The target is NrdR, a bacterial transcriptional repressor that regulates ribonucleotide reductase genes.

Target sequence: MKCPFCGESETKVIDSRESDEQTRRRRECEKCSKRFTTYEKVENVNIIVLKKDGKKETFDIEKIRKGIEKAAEKRLEKEKIDSIVEVIEQKLRSMETNEIDSKKIGEEVMNQLKKVDKVSYIRFASVYREFTDVDEFKLEVEKLLKKNKGEGK

The starting design is a 71-residue minibinder: QRFIFLKYILSLNPKDDKDKDEKEILLLLWEFIWTGSKTTERKLRKKLKTSKVSSKFKKLIKEFIYIIVKQ

In silico complex, binder last:
């Protein structure tokens, strides 16, 4: 394991703890003597997305990224989009289940976009929710306006 | 994909002048959301002044225009 402080490849395990989900190891660098903790866990389980029609598909973070990029066209820098995507993926993978409702994924994306750009939020909502009712669109605009007033700052 | 909601708006069959005005406002708003065009903003504001839509709807659209312009 490579030392995160000096890059030395020679590190030693000084303590290990195992759980059902992961192994936690305390390590000490052979060169700089600094200590750090590593976790060994099962490779990321494929997340399954439950679609509205009952179909299942494998989670693909790049689909979410592309949706965000379209919604944020000419509004957000690549670095900001990258950080948003990273936060979303981390949240979804930290859930206790490997099956996630597509509605919940879209809600998480919209929650993140609402915090950074209201235009990107409504663009994404209009695509992701596939509005087939004018009242759904009006409701999303109202949610955006309430959040803006409620934030006060 | 962004055209799904636009296709829905275009498919509306307005039954009275209020519904006609609402459809036109939604089309202009959709264009404004994606373009930010000042020409479209002007058309949208003009349509709101002359429209038969509810005061609640006018207020909602005016506040949303403000958010778009402010950013």
């Amino acid at each position: 394991m490579k030392c995160p402080f000096c890059g030395e490849s020679e590190t030693k395990v000084i303590d290990s703890r195992e759980s059902d989900e992961q192994t936690r190891r305390r390590r000490e660098c052979e060169k700089c003597s600094k200590r750090f903790t590593t976790y060994e866990k099962v490779e990321n389980v494929n997340i399954i997305v439950l679609k509205k029609d009952g179909k299942k598909e494998t989670f693909d973070i790049e689909k979410i990224r592309k949706g965000i990029e379209k919604a944020a066209e000419k509004r957000l820098e690549k670095e900001k989009i990258d950080s948003i995507v990273e936060v979303i993926e981390q949240k979804l993978r930290s859930m206790e289940t490997n099956e996630i409702d597509s509605k919940k994924i879209g809600e998480e994306v919209m929650n993140q976009l609402k915090k950074v750009d209201k235009v990107s939020y409504i663009r994404f909502a209009s695509v992701y929710r596939e509005f087939t009712d004018v009242d759904e669109f009006k409701l999303e605009v109202e949610k955006l306006l309430k959040k803006n007033k409620g934030e006060g700052k | 994909q962004r055209f799904i909601f636009l296709k829905y708006i275009l498919s509306l069959n307005p039954k009275d002048d209020k519904d006609k005005d609402e459809k036109e406002i939604l089309l202009l708003l959709w264009e404004f959301i994606w373009t930010g065009s000042k020409t479209t903003e002007r058309k949208l504001r003009k349509k709101l002044k002359t429209s038969k839509v509810s005061s609640k709807f006018k207020k909602l659209i005016k506040e949303f225009i403000y958010i778009i312009v402010k950013q």

The site is mostly helical, with hydrophobic target residues such as I122, F137, V141 and L145 alongside a loop from R129 to D133. Every structure and binding effect here is a computed estimate, and nothing has been measured. Each mutant is compared with the baseline, the best design up to that point.

Is it true that F57V+L60K would impair recognition of the target? Yes, severely, by prediction. The binder's F57 and L60 both lie against target K138, with L60 also meeting V141 and E142. The mutant cannot be placed reliably; lost hydrophobic bulk or a lysine beside K138 could be responsible.

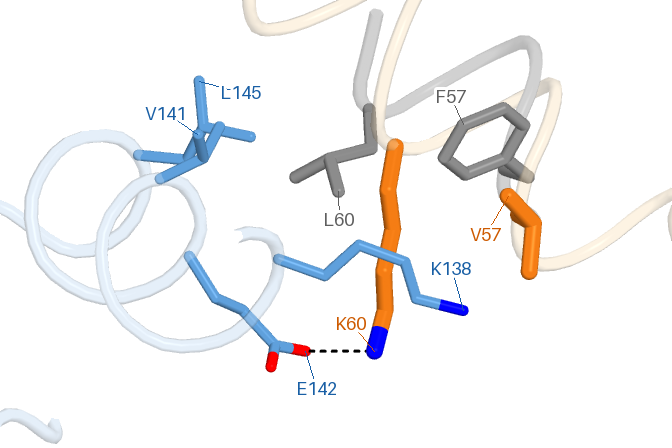
L60K and F57V near target K138, V141 and E142, with old side chains gray, new ones orange and target residues blue. The close-ups each come from a single predicted structure, whose polar contacts are dashed; the text counts only contacts that most of the models share.

Is E63A+F64Y a gain, a loss or neutral for binding? A predicted loss. The binder's E63 rests on target L145, and F64 sits among I122, V141 and L144. No dependable pose emerges, but tyrosine's hydroxyl may suit that oily patch poorly.

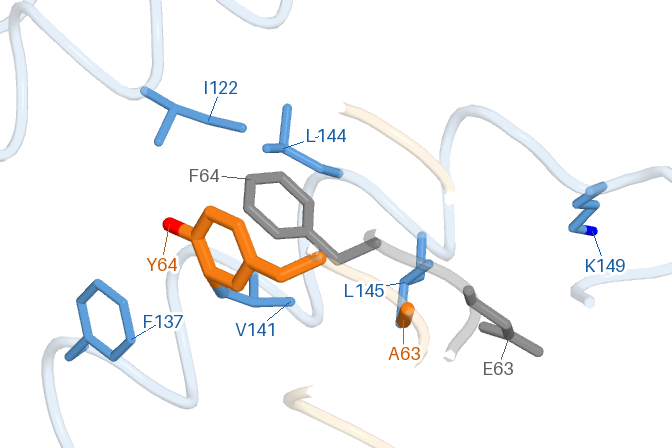
F64Y and E63A near target I122, V141, L144 and L145.

Which way does F57I+Q71R move binding? Downward, in the model. The binder's Q71 hydrogen-bonds to target R75, where arginine would pair like charges, while isoleucine removes the ring beside K138. With the mutant's placement uncertain, either could matter.

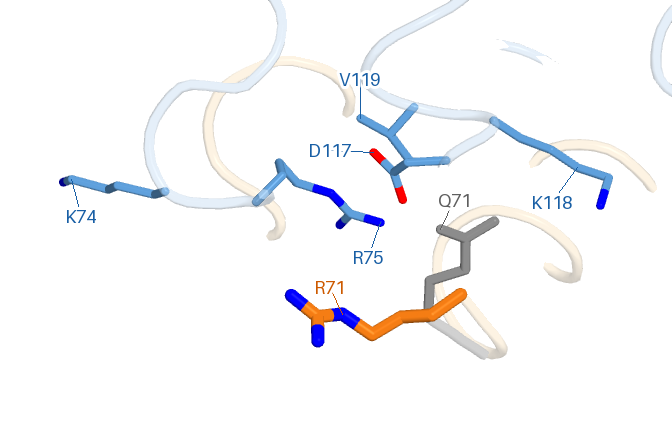
Q71R near target R75, D117 and K118.

Does I4M+F57S bind more tightly or more loosely than the baseline? More loosely, by prediction. The binder's I4 leans on target E130, and F57 on K138. No trustworthy complex results, though small, polar serine presumably cannot cover the lysine's carbon chain as phenylalanine does.

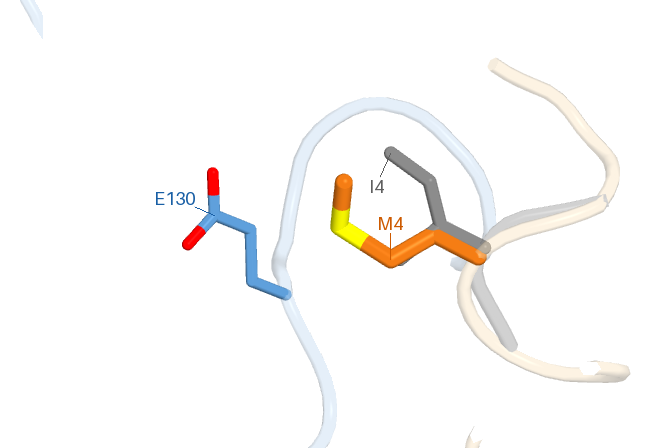
I4M beside target E130.

Do I33G+E63K and the baseline bind about equally? No, the mutant is predicted to bind far worse. The binder's I33 nestles against target I122, R123 and F137, with a backbone hydrogen bond to R123. The new pose is unresolved, but glycine removes that side chain and may loosen the helix, while lysine reverses the charge beside L145.

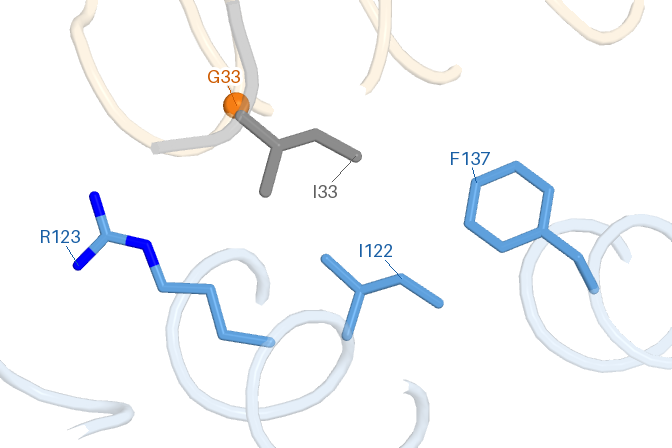
I33G laid onto the earlier design's pose, with target I122, R123 and F137.

Which binds more strongly, E22R+K56M or the baseline? The baseline, as computed. The binder's E22 forms a salt bridge with target K138, whereas K56 only grazes E142. Arginine could turn that attraction into repulsion, though no firm pose is available to show it.

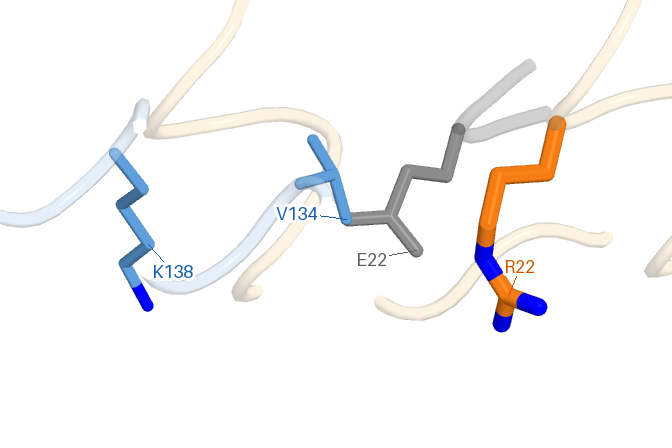
E22R near target V134 and K138.

Would E22D+L60V impair recognition? Yes, the model expects so. Both mutations keep the chemistry but shorten the reach, of the acid toward target K138 and of the hydrophobic side chain toward V141. The mutant has no settled position, so poorer reach is only an inference.

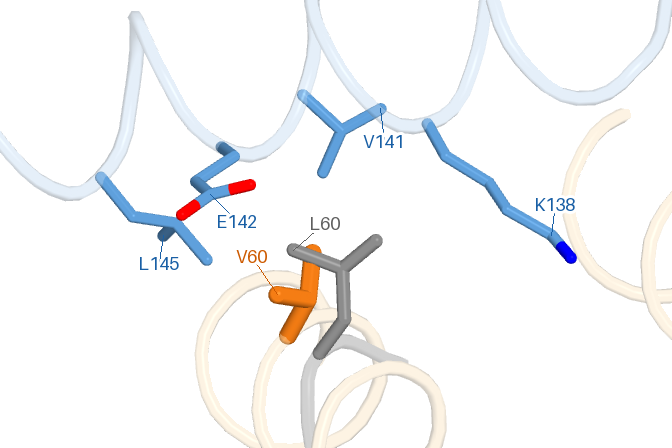
L60V near target K138, V141 and E142.

Does F5Y+L12F count as gain, loss or neutral? Loss, by prediction. The binder's F5 lies against the target's F131 and F137 rings, and L12 brushes V134. An added hydroxyl or a bulkier neighbor might disturb that fit, but the modelled complex is too uncertain to say.

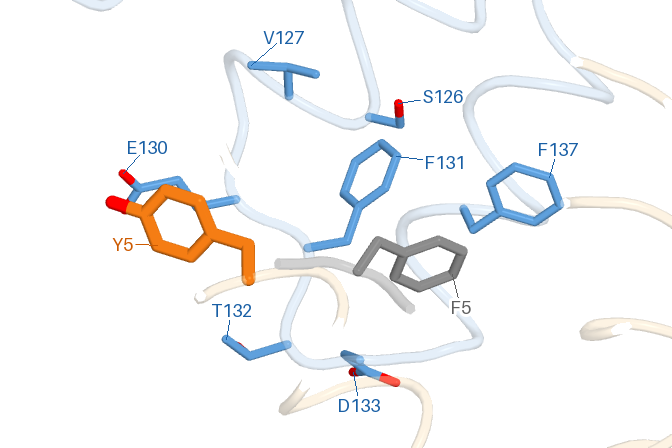
F5Y laid onto the earlier design's pose, with target F131 and F137.

In which direction does Q1P+E63Q shift binding? Predicted binding deteriorates. The binder's Q1 hardly meets target V127, and glutamine keeps roughly the shape of E63 beside L145. The mutant lacks a reliable pose, and these modest contacts do not explain the decline.

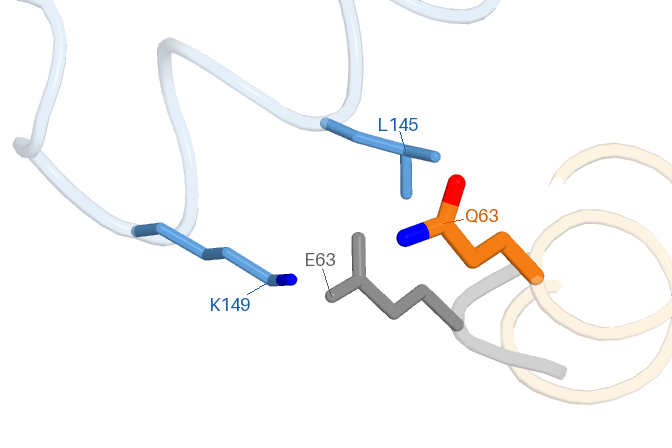
E63Q near target L145 and K149.

Is F57Y+Q71G a tighter or a looser binder than the baseline? Looser, in the model. Tyrosine keeps a ring where F57 meets target K138, while glycine removes the side chain at the position that hydrogen-bonds to R75. The docking is doubtful, and neither mutation can be singled out.

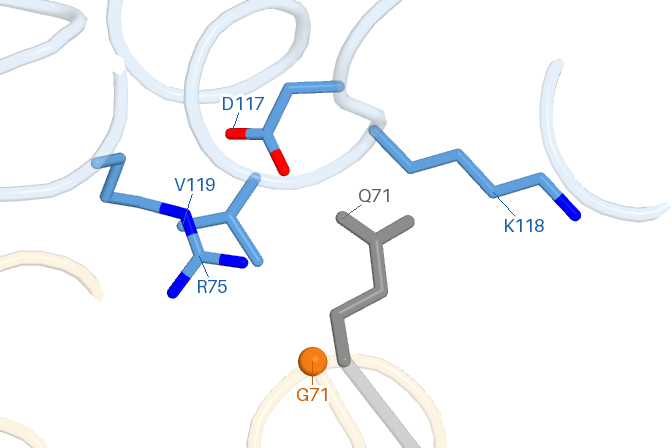
Q71G near target R75, D117 and V119.

Is F5I+L29I about level with the baseline? No, it is expected to bind worse. The binder's F5 and L29 both press on target F137. No convincing pose appears, which suggests that shape matters here as well as hydrophobicity, since isoleucine branches close to the backbone.

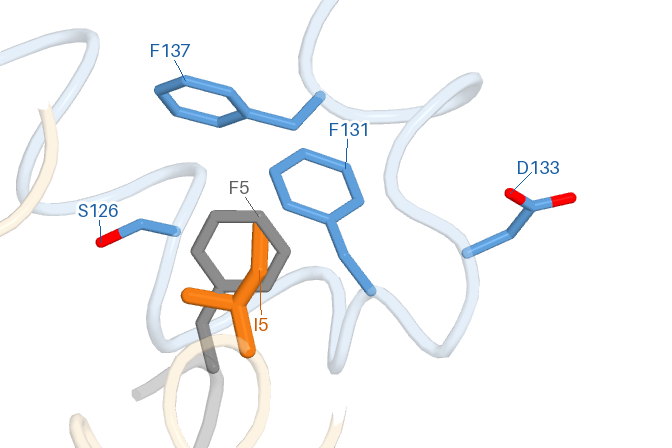
F5I near target F131 and F137.

How does L29K+F64Y rank against the baseline? The baseline is predicted to bind far more strongly. Lysine brings a charge to where L29 covers target F137, and tyrosine again adds a hydroxyl near I122 and V141. The pose is unclear, but the drop exceeds that of E63A+F64Y, hinting that burying the charge is costly.

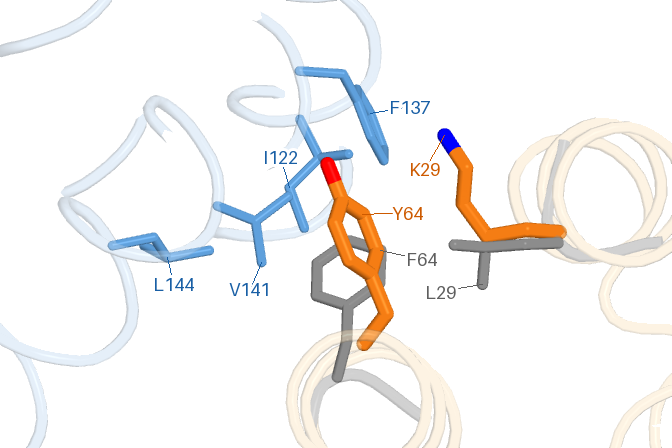
F64Y and L29K near target I122, F137, V141 and L144.

Is it true that F3D+K18S would impair recognition? No, predicted recognition improves greatly, and this mutant becomes the baseline. Neither position holds a steady target contact before or after, although the binder's W30 gains one with target F137. The contacts leave so large a gain unexplained; an effect on the binder's own fold is possible.

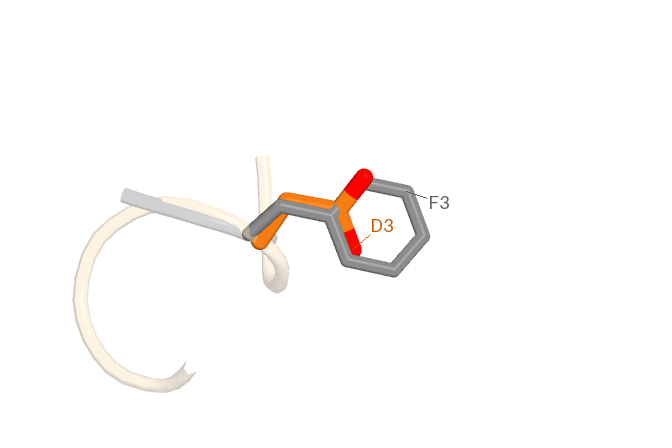
F3D, with no target residue close enough to be drawn.

Is I4N+L60M a gain, a loss or neutral? A predicted gain, and both mutations are carried forward. Where the binder's I4 merely leaned on target E130, N4 hydrogen-bonds to the backbone of V127 and R129, and its own backbone bonds to that of S126. The binder's D3 now hydrogen-bonds to S126 too.

Meanwhile, M60 keeps target K138 but gives up V141, the E22 salt bridge disappears, and W30 leaves S126 and F137. An amide pairing with exposed backbone plausibly outweighs these losses, though N4 is never tested alone.

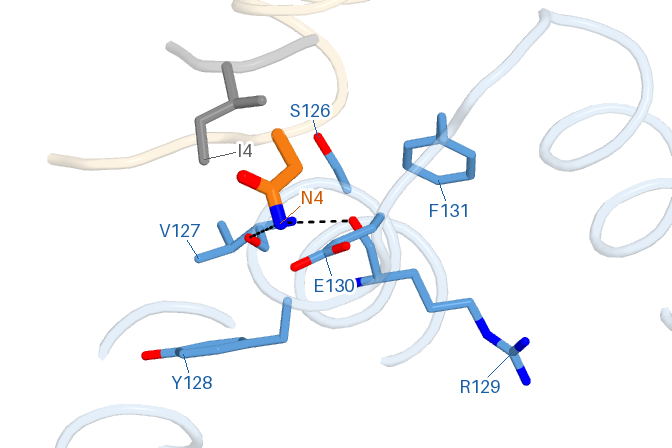
I4N near target S126, V127, R129 and E130.

Which way does binding go with R2W+I33Q? Sharply downward, as computed. The binder's R2 only skims target K70 and V127, whereas I33 is seated against I122, R123 and F137. No credible pose remains. As with glycine, losing the hydrophobic side chain at 33 is the likelier cause, though tryptophan may contribute.

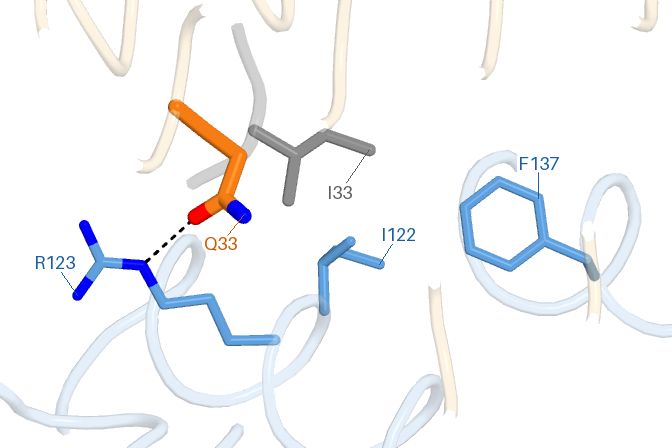
I33Q near target I122, R123 and F137.

Does Q1I+R2Q hold the target more tightly or more loosely than the baseline? More loosely, by prediction. The binder's I1 gains a faint touch on target K70, while Q2 retains only the one on V127. Farther off, the binder's F64 loses I122 and its E63 comes close to the like-charged E142, so a small shift in seating may be the cost.

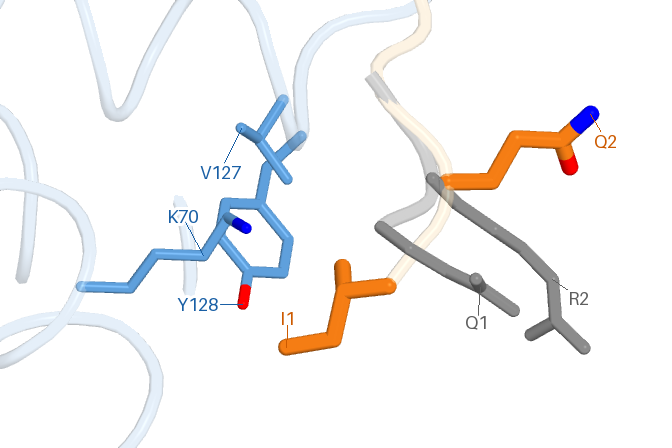
R2Q and Q1I near target K70 and V127.

Do D3P+I68V and the baseline bind about equally? No, modelled binding is far worse. Proline still meets target V127 but loses D3's hydrogen bond and packing with S126. The shorter V68 scarcely reaches target V119, which I68 rests against. Weakening both ends of the binder together may explain the large drop.

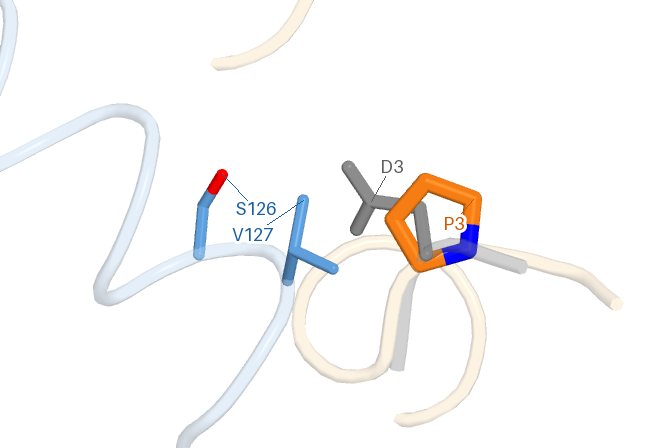
D3P beside target S126 and V127.

Which binds more strongly, E63Q+F64A or the baseline? The mutant, by prediction, so it becomes the baseline. Q63 keeps the contact with target L145. A64 only brushes V141, where F64 met I122, F137 and V141, and the binder's I67 now reaches I122.

Removing the ring may let this helix settle differently, and glutamine sheds a negative charge near target E142. However, E63Q also appeared in a poorer mutant on the starting design, and neither mutation is isolated.

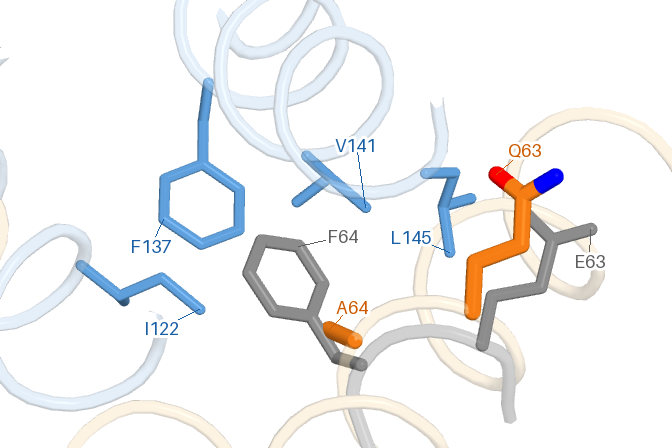
F64A and E63Q near target I122, F137, V141 and L145.

Would Y8Q+F57V impair recognition? Yes, greatly, in the model. The binder's Y8 spans target F131 through V134 and hydrogen-bonds to the V134 backbone; Q8 keeps just a bond to the F131 backbone. Position 57 makes only glancing contact either way. The binder's F5 trades F131 for V134, and L29 loses F137.

The E22 salt bridge returns and the binder's K56 moves away from the like-charged K138, but these evidently do not compensate. Losing the tyrosine's broad surface is the likeliest cause.

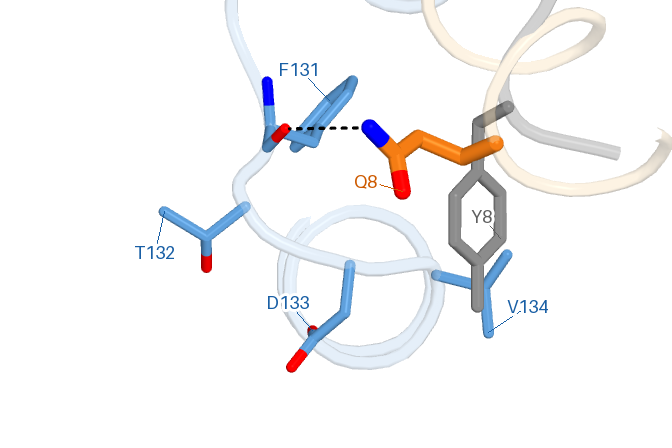
Y8Q near target F131, T132, D133 and V134.

The best design overall carries F3D+I4N+K18S+L60M+E63Q+F64A. It has a confidently modelled interface and is predicted to bind far better than the start.

Final sequence: QRDNFLKYILSLNPKDDSDKDEKEILLLLWEFIWTGSKTTERKLRKKLKTSKVSSKFKKMIKQAIYIIVKQ

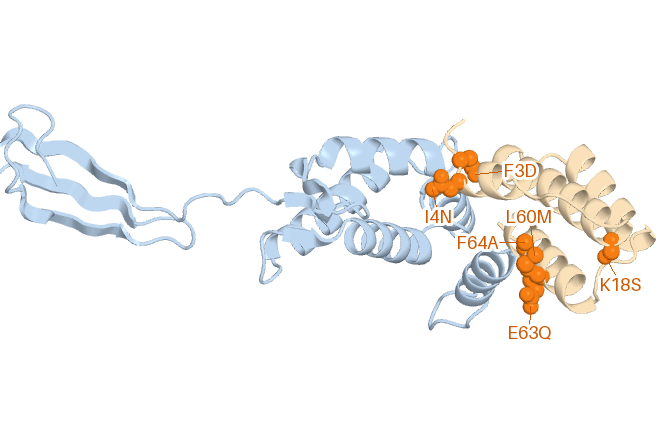
The whole final complex, with the target pale blue, the binder pale orange and side chains that differ from the start as orange spheres.

What does this target want from a binder? The predictions favor small polar residues at binder positions 3 and 4, with aspartate bonding to target S126 and asparagine to the backbone from V127 to R129. They favor aromatic rings beside these, F5 against target F131 and F137 and Y8 along F131 to V134. Hydrophobic L29 and I33 cover target F137, with I33 also meeting I122 and R123, and W34 lies against K70, A71, R123 and V127.

On the binder's last helix, the favored combination is methionine at 60, neutral glutamine at 63 and small alanine at 64, with I67 against target K118, I122, L144 and L145. The salt bridge to K138 appears dispensable.

Since mutations always came in pairs, the cautions are tentative. The predictions disfavor lysine at binder position 29 or 60, glycine or glutamine at 33, proline at 3, tyrosine at 64, and replacing F5, Y8 or F57.